The target is a BolA-like protein from an unclassified Coemansia.

Target sequence: MSSLPDDIKLKAEAEFPGCQVFLDDISGGCGAMYRVTLVWDGFEGMNRLKKHQRVNAAFKAEIAKMHAFEQKTFTKAQYEEELAKTATNPEETQ

Starting minibinder sequence: SDEGLSEEVREVLEYFRRLIAEKREKMKSKPEEKREIFEKLIARMRKAMEKLIEYDKAGNKKKLEEIDKLFKLEQEIMFLLN

Co-folded model of the target and the binder:
């Protein structure tokens, strides 16, 4: 059986074809606590609940093996806006 | 019904009402310490749902912050049950 991170990446490719996926270990190295960031234009037109439900359904088996799961979802345009905010005004824009 | 609410907020409220009922059932078999933590999380969820209703009816964009709080609280409950 592949590792939990590998399973997440495989599931992302299957359920969100053409997405970019970023996986962050938020456990401080203990494992089993992850943030999944998905950049996918298939999110166009989905409200927050629909994106939440779609992602939870896609990773149901993987989430069951975790102690915490966070998700961030973007279209490509939204992700570019998010990167622009960080590059222009990082943590110094209080 | 939830009159005067946007479709998105009605869906969110229905989802979390069902989630609370489902997770409360699963909590019955858990140790008292976990049940106490669960009830505190549920109280915070219900408060966020009340604010969500208030903000949606007022056209206040702070409703989005309450939806995000609800999703974070759901994740805490998932962790508690694991």
């Amino acid at each position: 059986m592949s590792s939990l991170p590998d399973d997440i990446k495989l599931k992302a490719e299957a359920e969100f074809p053409g997405c970019q996926v970023f996986l962050d270990d938020i456990s401080g190295g203990c494992g089993a606590m992850y943030r999944v960031t998905l950049v996918w234009d298939g999110f166009e037109g989905m409200n927050r609940l629909k994106k939440h439900q779609r992602v939870n359904a896609a990773f149901k088996a993987e989430i069951a093996k975790m102690h915490a799961f966070e998700q961030k979802t973007f279209t490509k345009a939204q992700y570019e806006e998010e990167l622009a905010k960080t590059a222009t005004n990082p943590e110094e824009t209080q | 019904s939830d009159e005067g609410l946007s479709e998105e907020v009605r869906e969110v409220l229905e989802y979390f009402r069902r989630l609370i009922a489902e997770k409360r059932e699963k909590m019955k078999s858990k140790p008292e310490e976990k049940r106490e933590i669960f009830e505190k999380l549920i109280a915070r969820m219900r408060k966020a749902m009340e604010k969500l209703i208030e903000y949606d009816k007022a056209g206040n964009k702070k409703k989005l912050e309450e939806i995000d709080k609800l999703f974070k609280l759901e994740q805490e409950i998932m962790f508690l049950l694991n």

Every structure and binding outcome described here is a computational prediction, not a measurement.

## Step 1: Positions 14, 18 and 29

Problem: With arginine in place of Glu14, glutamine in place of Arg18 and glycine in place of Ser29, how does the binder compare with the baseline, the best design so far?

Solution: It is predicted to bind comparably, so the starting design stays. None of these first-helix positions makes steady contact with the target, before or after.

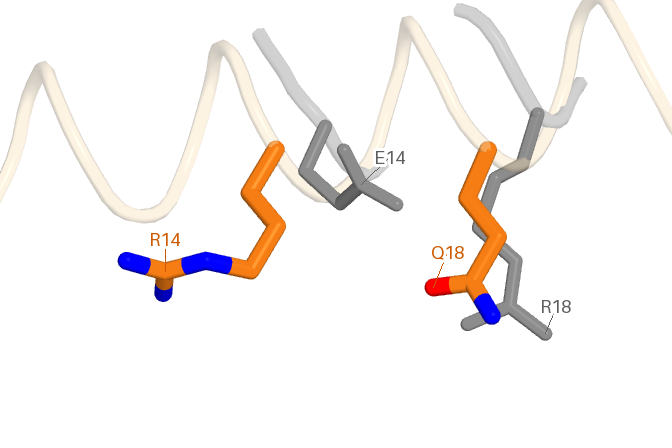
Arginine in place of Glu14 and glutamine in place of Arg18, with old side chains gray, new ones orange and target residues blue, though none is close enough to appear here. Only one of the repeated predictions is pictured each time, with dashes for its possible hydrogen bonds; the text counts only contacts that most of the models share.

## Step 2: Positions 15, 71 and 75

Problem: How would you rate arginine in place of Tyr15, methionine in place of Phe71 and asparagine in place of Gln75?

Solution: Very harmful, the prediction says, and the baseline stays. Originally, the binder's Tyr15 and Phe71 both rest against target Leu49 and His52, while its Gln75 hydrogen-bonds to the backbone of target Phe69. The variant cannot be placed reliably, so its contacts are unknown. Removing two aromatic rings from one patch may be the cost.

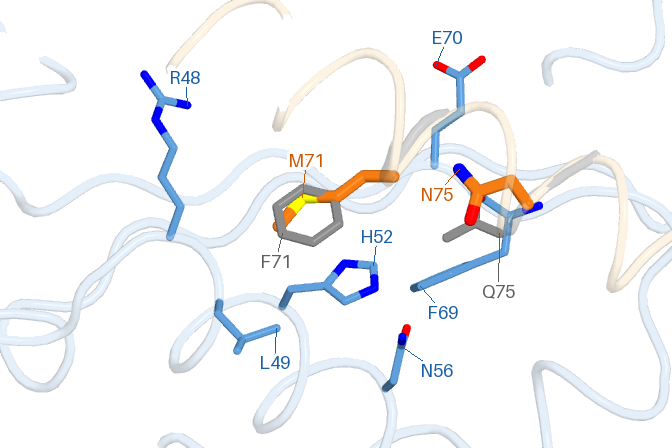
Asparagine in place of Gln75 and methionine in place of Phe71, overlaid on the earlier pose near target Arg48, Leu49, His52 and Phe69.

## Step 3: Position 75

Problem: Would you expect asparagine in place of Gln75, alone, to destabilise the complex?

Solution: No, the complex is predicted to be stabilised, and this becomes the baseline. The shorter amide gives up the backbone bond to target Phe69, hydrogen-bonds to target Asn56 instead and nestles against Ile63 and Phe69. Amides both donate and accept hydrogen bonds, which plausibly makes the two asparagines good partners. Target Arg48 also switches its salt bridge from binder Asp68 to Glu8.

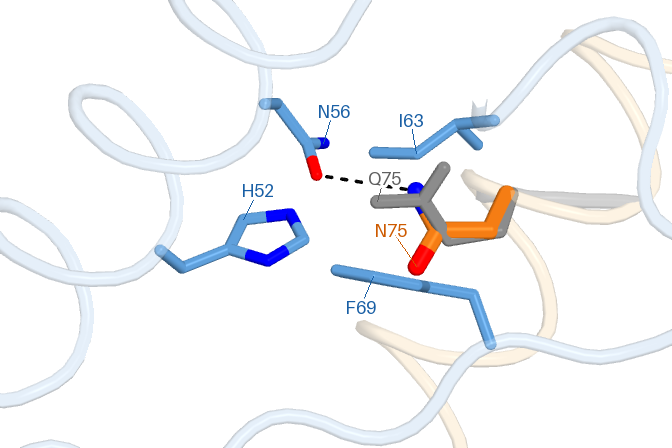
Asparagine in place of Gln75, with the old binder overlaid on the new pose, near target Asn56, Ile63 and Phe69.

## Step 4: Positions 71, 75 and 78

Problem: Do serine in place of Phe71, tryptophan in place of Asn75 and tyrosine in place of Met78 make a stronger binder or a weaker one?

Solution: A much weaker one is predicted, and it is dropped. Binder Ser71 hydrogen-bonds to target His52 but leaves Arg48 and Leu49, which the ring covered. Trp75 keeps the bond to target Asn56, and Tyr78 moves from target Lys60 and Ile63 to Ala64. Lost nonpolar cover is a likely contributor.

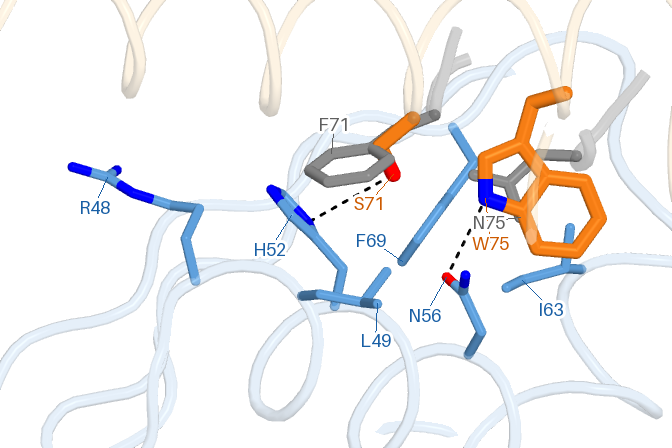
Tryptophan in place of Asn75 and serine in place of Phe71, near target Arg48, Leu49, His52 and Asn56.

## Step 5: Positions 15, 71 and 74

Problem: Does the binder lose affinity with threonine in place of Tyr15, leucine in place of Phe71 and phenylalanine in place of Glu74?

Solution: Yes, predicted affinity falls, so the baseline stands. Binder Leu71 retains the ring's three partners. However, Thr15 reaches target Leu49 but no longer Gln53, and Phe74 leans on target His52 without the glutamate's hydrogen bond. Either loss could matter.

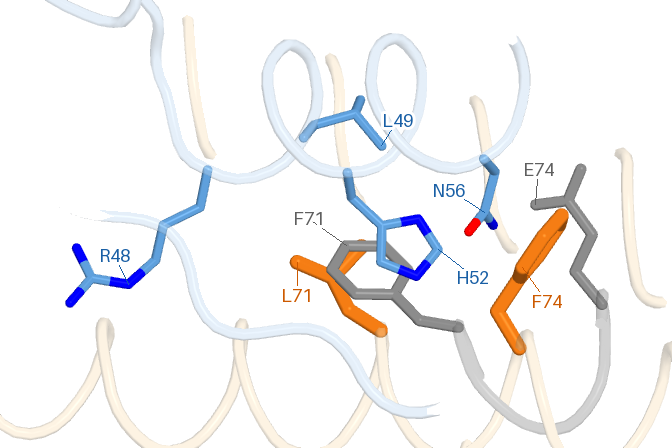
Leucine in place of Phe71 and phenylalanine in place of Glu74, near target Arg48, Leu49 and His52.

## Step 6: Positions 64, 71 and 79

Problem: Quick check on tyrosine in place of Leu64, leucine in place of Phe71 and isoleucine in place of Phe79: gain, loss or wash?

Solution: A predicted gain, and all three carry forward. Binder Tyr64 and Leu71 keep their predecessors' partners. Ile79 trades target Lys65 and Met66 for the nonpolar Ile63 and Ala68, which may suit it, while staying on His67. Target Arg48 loses binder Glu8 but gains Ile67 and the Asp68 salt bridge. No single substitution can claim the credit.

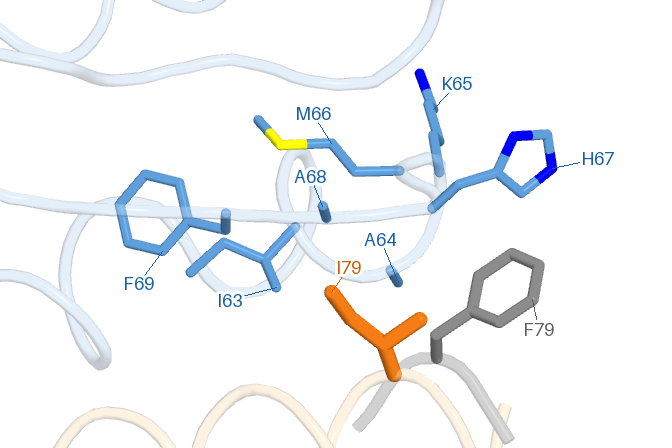
Isoleucine in place of Phe79, beside the target stretch from Ile63 to Phe69.

## Step 7: Positions 68, 78 and 79

Problem: Following glycine in place of Asp68, glutamine in place of Met78 and methionine in place of Ile79, how does binding compare?

Solution: Modelled binding is comparable, and the baseline is unchanged. The salt bridge to target Arg48 disappears and binder Gln78 only grazes target Ile63, while Met79 exchanges that residue for Met66. New hydrogen bonds from binder Asn82 to the target backbone may compensate.

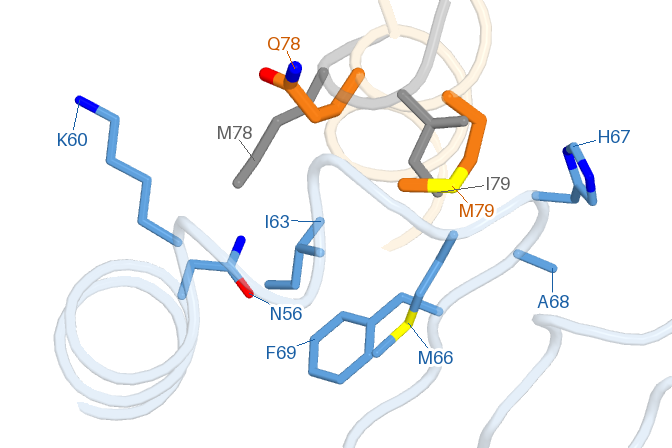
Methionine in place of Ile79 and glutamine in place of Met78, near target Ile63, Met66, His67 and Ala68.

## Step 8: Positions 30, 40 and 74

Problem: How would you rate leucine in place of Lys30, arginine in place of Lys40 and aspartate in place of Glu74?

Solution: Beneficial, by prediction, and all three join the baseline. Binder Asp74 keeps the hydrogen bond to target His52 and now also lies against it, while binder Glu8 regains its bond to the target's Arg48 backbone. The shorter acid may fit more snugly, though the two substitutions away from the interface could contribute.

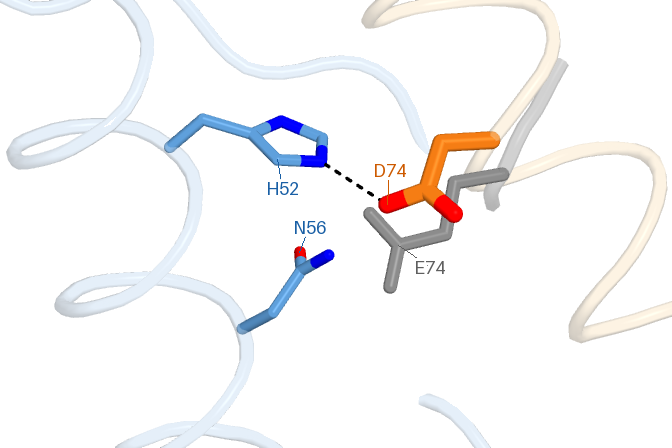
Aspartate in place of Glu74, near target His52 and Asn56.

## Step 9: Position 39

Problem: Would aspartate in place of Glu39 destabilise the complex?

Solution: No, computed stability is about the same, and Glu39 stays. This second-helix position keeps its charge and has no lasting target contact either way.

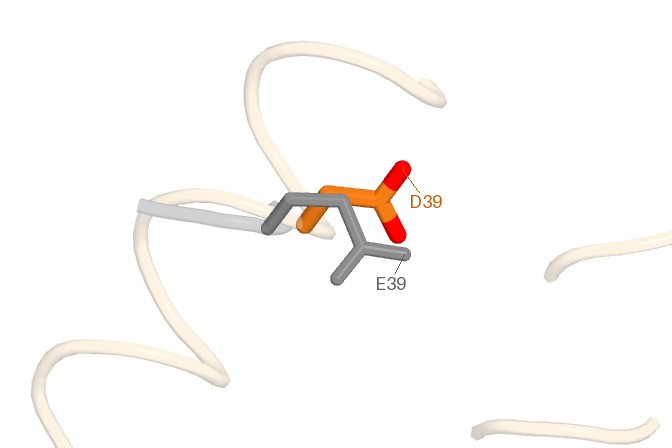
Aspartate in place of Glu39, with no target residue near enough to draw.

## Step 10: Position 46

Problem: Does histidine in place of Arg46 make a stronger binder or a weaker one?

Solution: Neither; it is predicted to bind equivalently, and Arg46 stays. Also on the binder's second helix, neither side chain engages the target consistently.

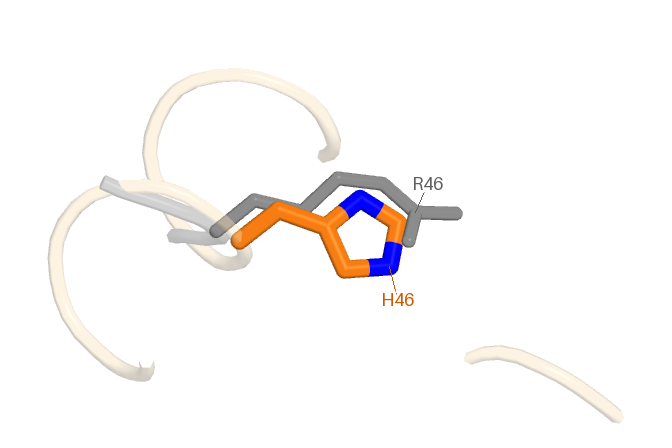
Histidine in place of Arg46, with no target residue close by.

## Step 11: Positions 64, 71 and 78

Problem: Is affinity lost with phenylalanine in place of Tyr64, lysine in place of Leu71 and arginine in place of Met78?

Solution: Yes, the predicted loss is large, and the variant is discarded. No dependable pose emerges. Binder Leu71 sat against target Arg48, Leu49 and His52, and Met78 against target Ile63. Positive charges plausibly suit neither site, especially beside an arginine.

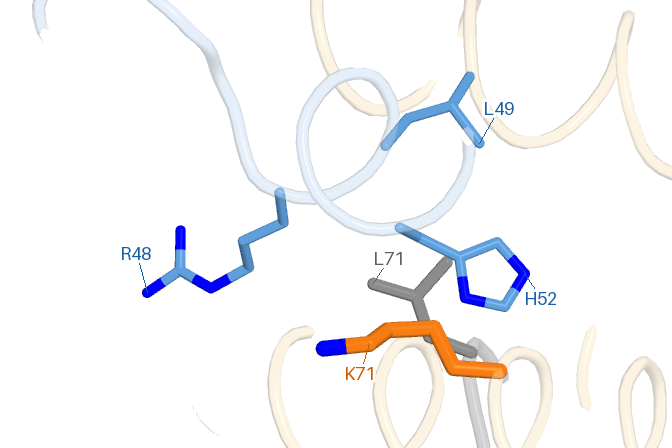
Lysine in place of Leu71, near target Arg48, Leu49 and His52.

## Step 12: Positions 8, 71 and 74

Problem: Tyrosine in place of Glu8, threonine in place of Leu71 and threonine in place of Asp74: gain, loss or wash?

Solution: A large predicted loss, so the baseline holds. Binder Thr71 retains only target His52, and Thr74 lets go of it. Tyr8 shifts its backbone bond from target Arg48 to Leu49, and binder Glu11 loses its links to target Asn47 and Lys50. As with serine, a small polar residue at 71 seems to leave too much uncovered.

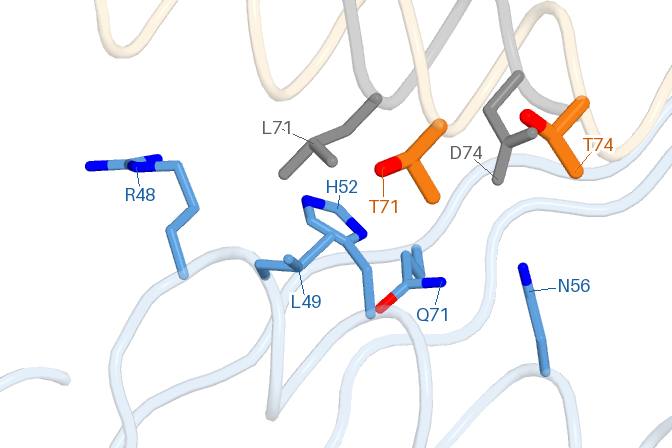
Threonines in place of Leu71 and Asp74, near target Arg48, Leu49 and His52.

## Step 13: Positions 57, 64 and 75

Problem: With arginine in place of Lys57, leucine in place of Tyr64 and glutamine in place of Asn75, how does the binder compare?

Solution: It is expected to bind comparably, and nothing carries forward. Binder position 57 stays off the interface, and Leu64 still meets target Arg48. Gln75 now hydrogen-bonds to target Asn56 and Gln71, suggesting that either amide serves when it reaches Asn56.

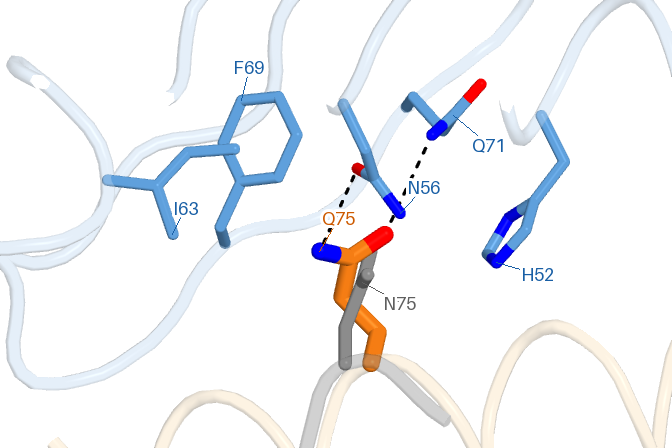
Glutamine in place of Asn75, near target Asn56, Phe69 and Gln71.

## Step 14: Positions 11, 71 and 72

Problem: How would you rate phenylalanine in place of Glu11, tyrosine in place of Leu71 and glutamine in place of Lys72?

Solution: Very harmful in the prediction, and all are dropped. Binder Phe11 forfeits the hydrogen bond to target Asn47 and the salt bridge to Lys50, while binder Glu8 and Val12 also lose their hold. Tyr71 keeps the leucine's partners and adds a backbone bond to target Leu49; Gln72 only brushes target Glu70. The loosened first helix is the likelier cause.

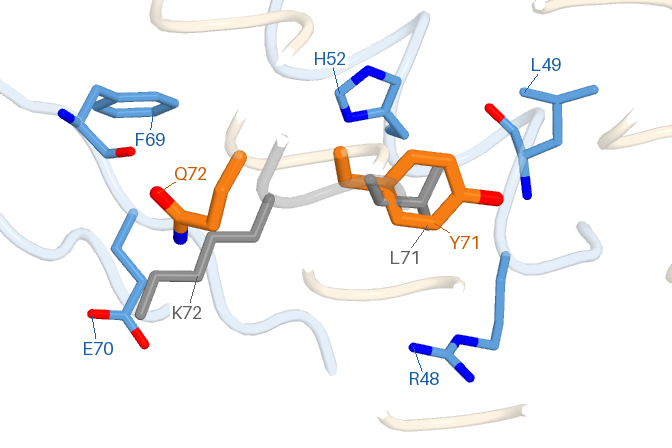
Tyrosine in place of Leu71 and glutamine in place of Lys72, near target Arg48, Leu49, His52 and Glu70.

## Step 15: Positions 8, 11 and 82

Problem: Would aspartate in place of Glu8, arginine in place of Glu11 and tyrosine in place of Asn82 destabilise the complex?

Solution: Yes, it is predicted to be less stable, so the baseline remains. Binder Asp8 bonds to target Asn47 rather than the Arg48 backbone, and Tyr82 touches target Ala64 without the former hydrogen bond. Arg11 loses the links to target Asn47 and Lys50, and may repel that lysine.

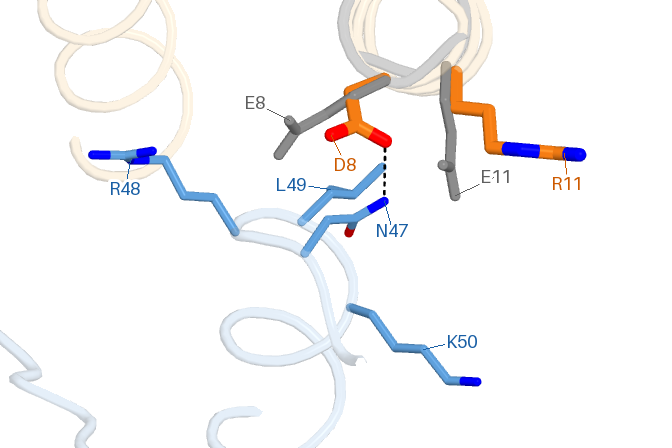
Arginine in place of Glu11 and aspartate in place of Glu8, near target Asn47, Arg48, Leu49 and Lys50.

## Step 16: Position 15

Problem: Is the binder stronger or weaker with phenylalanine in place of Tyr15?

Solution: Neither; predicted binding is equivalent, and Tyr15 stays. Both rings rest on target Leu49, so the hydroxyl appears dispensable.

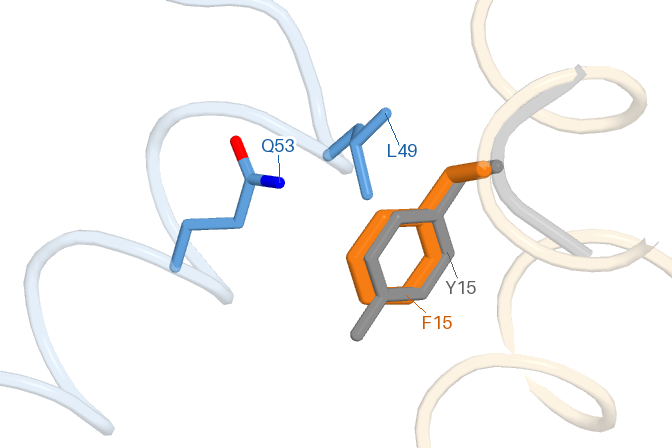
Phenylalanine in place of Tyr15, near target Leu49 and Gln53.

## Step 17: Positions 16, 19 and 82

Problem: Does affinity drop with isoleucine in place of Phe16, valine in place of Leu19 and glutamine in place of Asn82?

Solution: No, predicted affinity rises, making this the baseline. Binder Gln82 still touches target Ala64 but swaps one backbone hydrogen bond there for two, to Ile63 and Met66. Its longer reach may help, although Ile16 and Val19, which lack steady target contacts, could act through the binder's own packing.

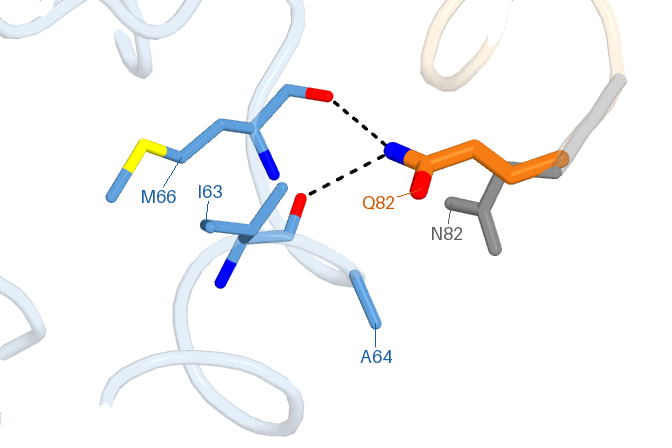
Glutamine in place of Asn82, near target Ile63, Ala64 and Met66.

## Step 18: Positions 8, 11 and 75

Problem: Histidine in place of Glu8, glutamine in place of Glu11 and alanine in place of Asn75: gain, loss or wash?

Solution: A large computed loss, and none is kept. Binder His8 bonds to target Asn47 instead of Arg48, Gln11 cannot form the salt bridge to target Lys50, and Ala75 cannot bond to target Asn56. The binder shifts and its Gln82 loses both backbone bonds, perhaps because several polar anchors go at once.

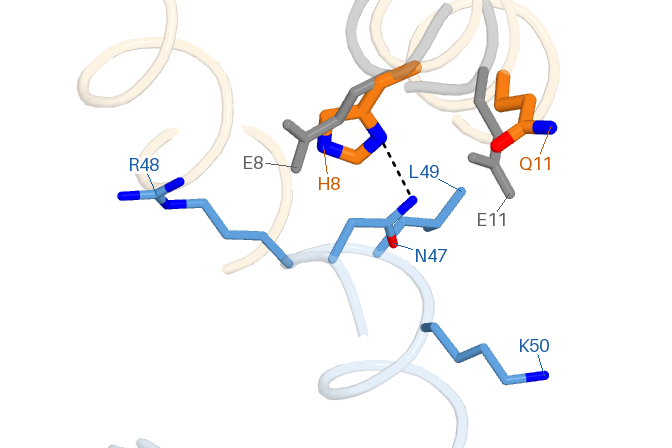
Histidine in place of Glu8 and glutamine in place of Glu11, near target Asn47, Arg48, Leu49 and Lys50.

## Step 19: Positions 8, 68 and 75

Problem: Following tyrosine in place of Glu8, tryptophan in place of Asp68 and isoleucine in place of Asn75, how does binding compare?

Solution: It is predicted to be far worse, with no trustworthy pose, and the baseline stays. Both acids that engaged target Arg48 are gone, as is the amide for target Asn56. Since a variant with glycine at 68 held up, the lost salt bridge alone is an unlikely explanation.

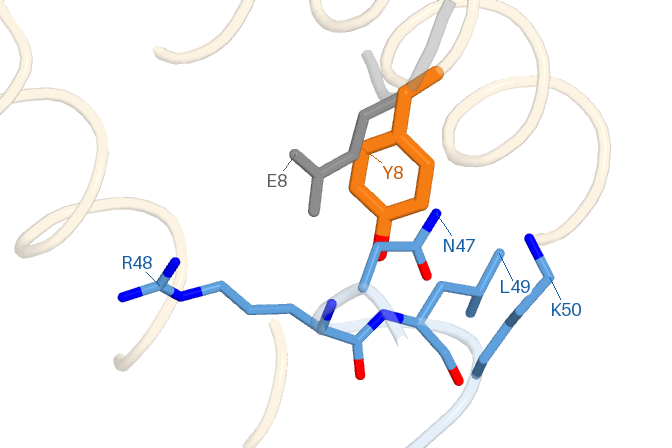
Tyrosine in place of Glu8, overlaid on the earlier pose near target Asn47, Arg48 and Leu49.

## What this target wants

The best design comes from step 17 and includes the substitutions from steps 3, 6 and 8. It is predicted to bind far better than the starting design, with a confidently modelled interface.

Final sequence: SDEGLSEEVREVLEYIRRVIAEKREKMKSLPEEKREIFERLIARMRKAMEKLIEYDKAGNKKKYEEIDKLLKLDNEIMILLQ

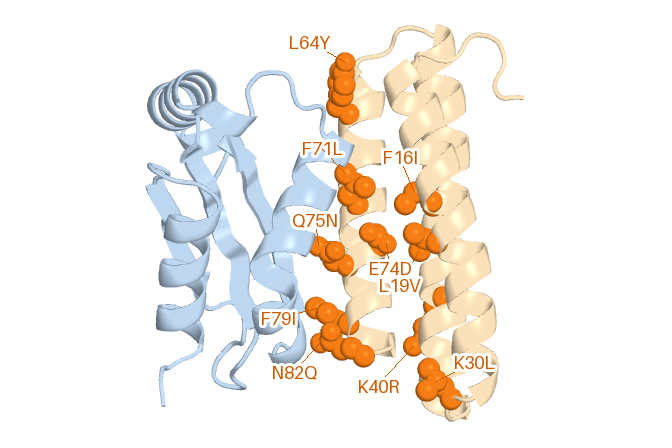
The final complex, with the target pale blue, the binder pale orange and side chains that differ from the start as orange spheres.

The predictions favor nonpolar cover for target Arg48, Leu49 and His52: leucine or phenylalanine at binder position 71, supported by Val12, an aromatic ring at 15, tyrosine or leucine at 64, and Ile67. Further along, binder Met78 and Ile79 cover target Ile63, with Ile79 extending to His67, Ala68 and Phe69.

They also favor well-placed polar partners: binder Glu8 and Glu11 for the target's Asn47 to Lys50 stretch, Asp74 for target His52, an amide at 75 for target Asn56, and Gln82 for the target backbone at Ile63 and Met66. Binder Asp68 pairs with target Arg48 but appears less essential.

The predictions argue against small polar or positively charged residues at binder position 71, replacing the glutamates at 8 and 11, and removing the acid at 74 or the amide at 75. Those warnings come from combined substitutions, so each position's share remains uncertain.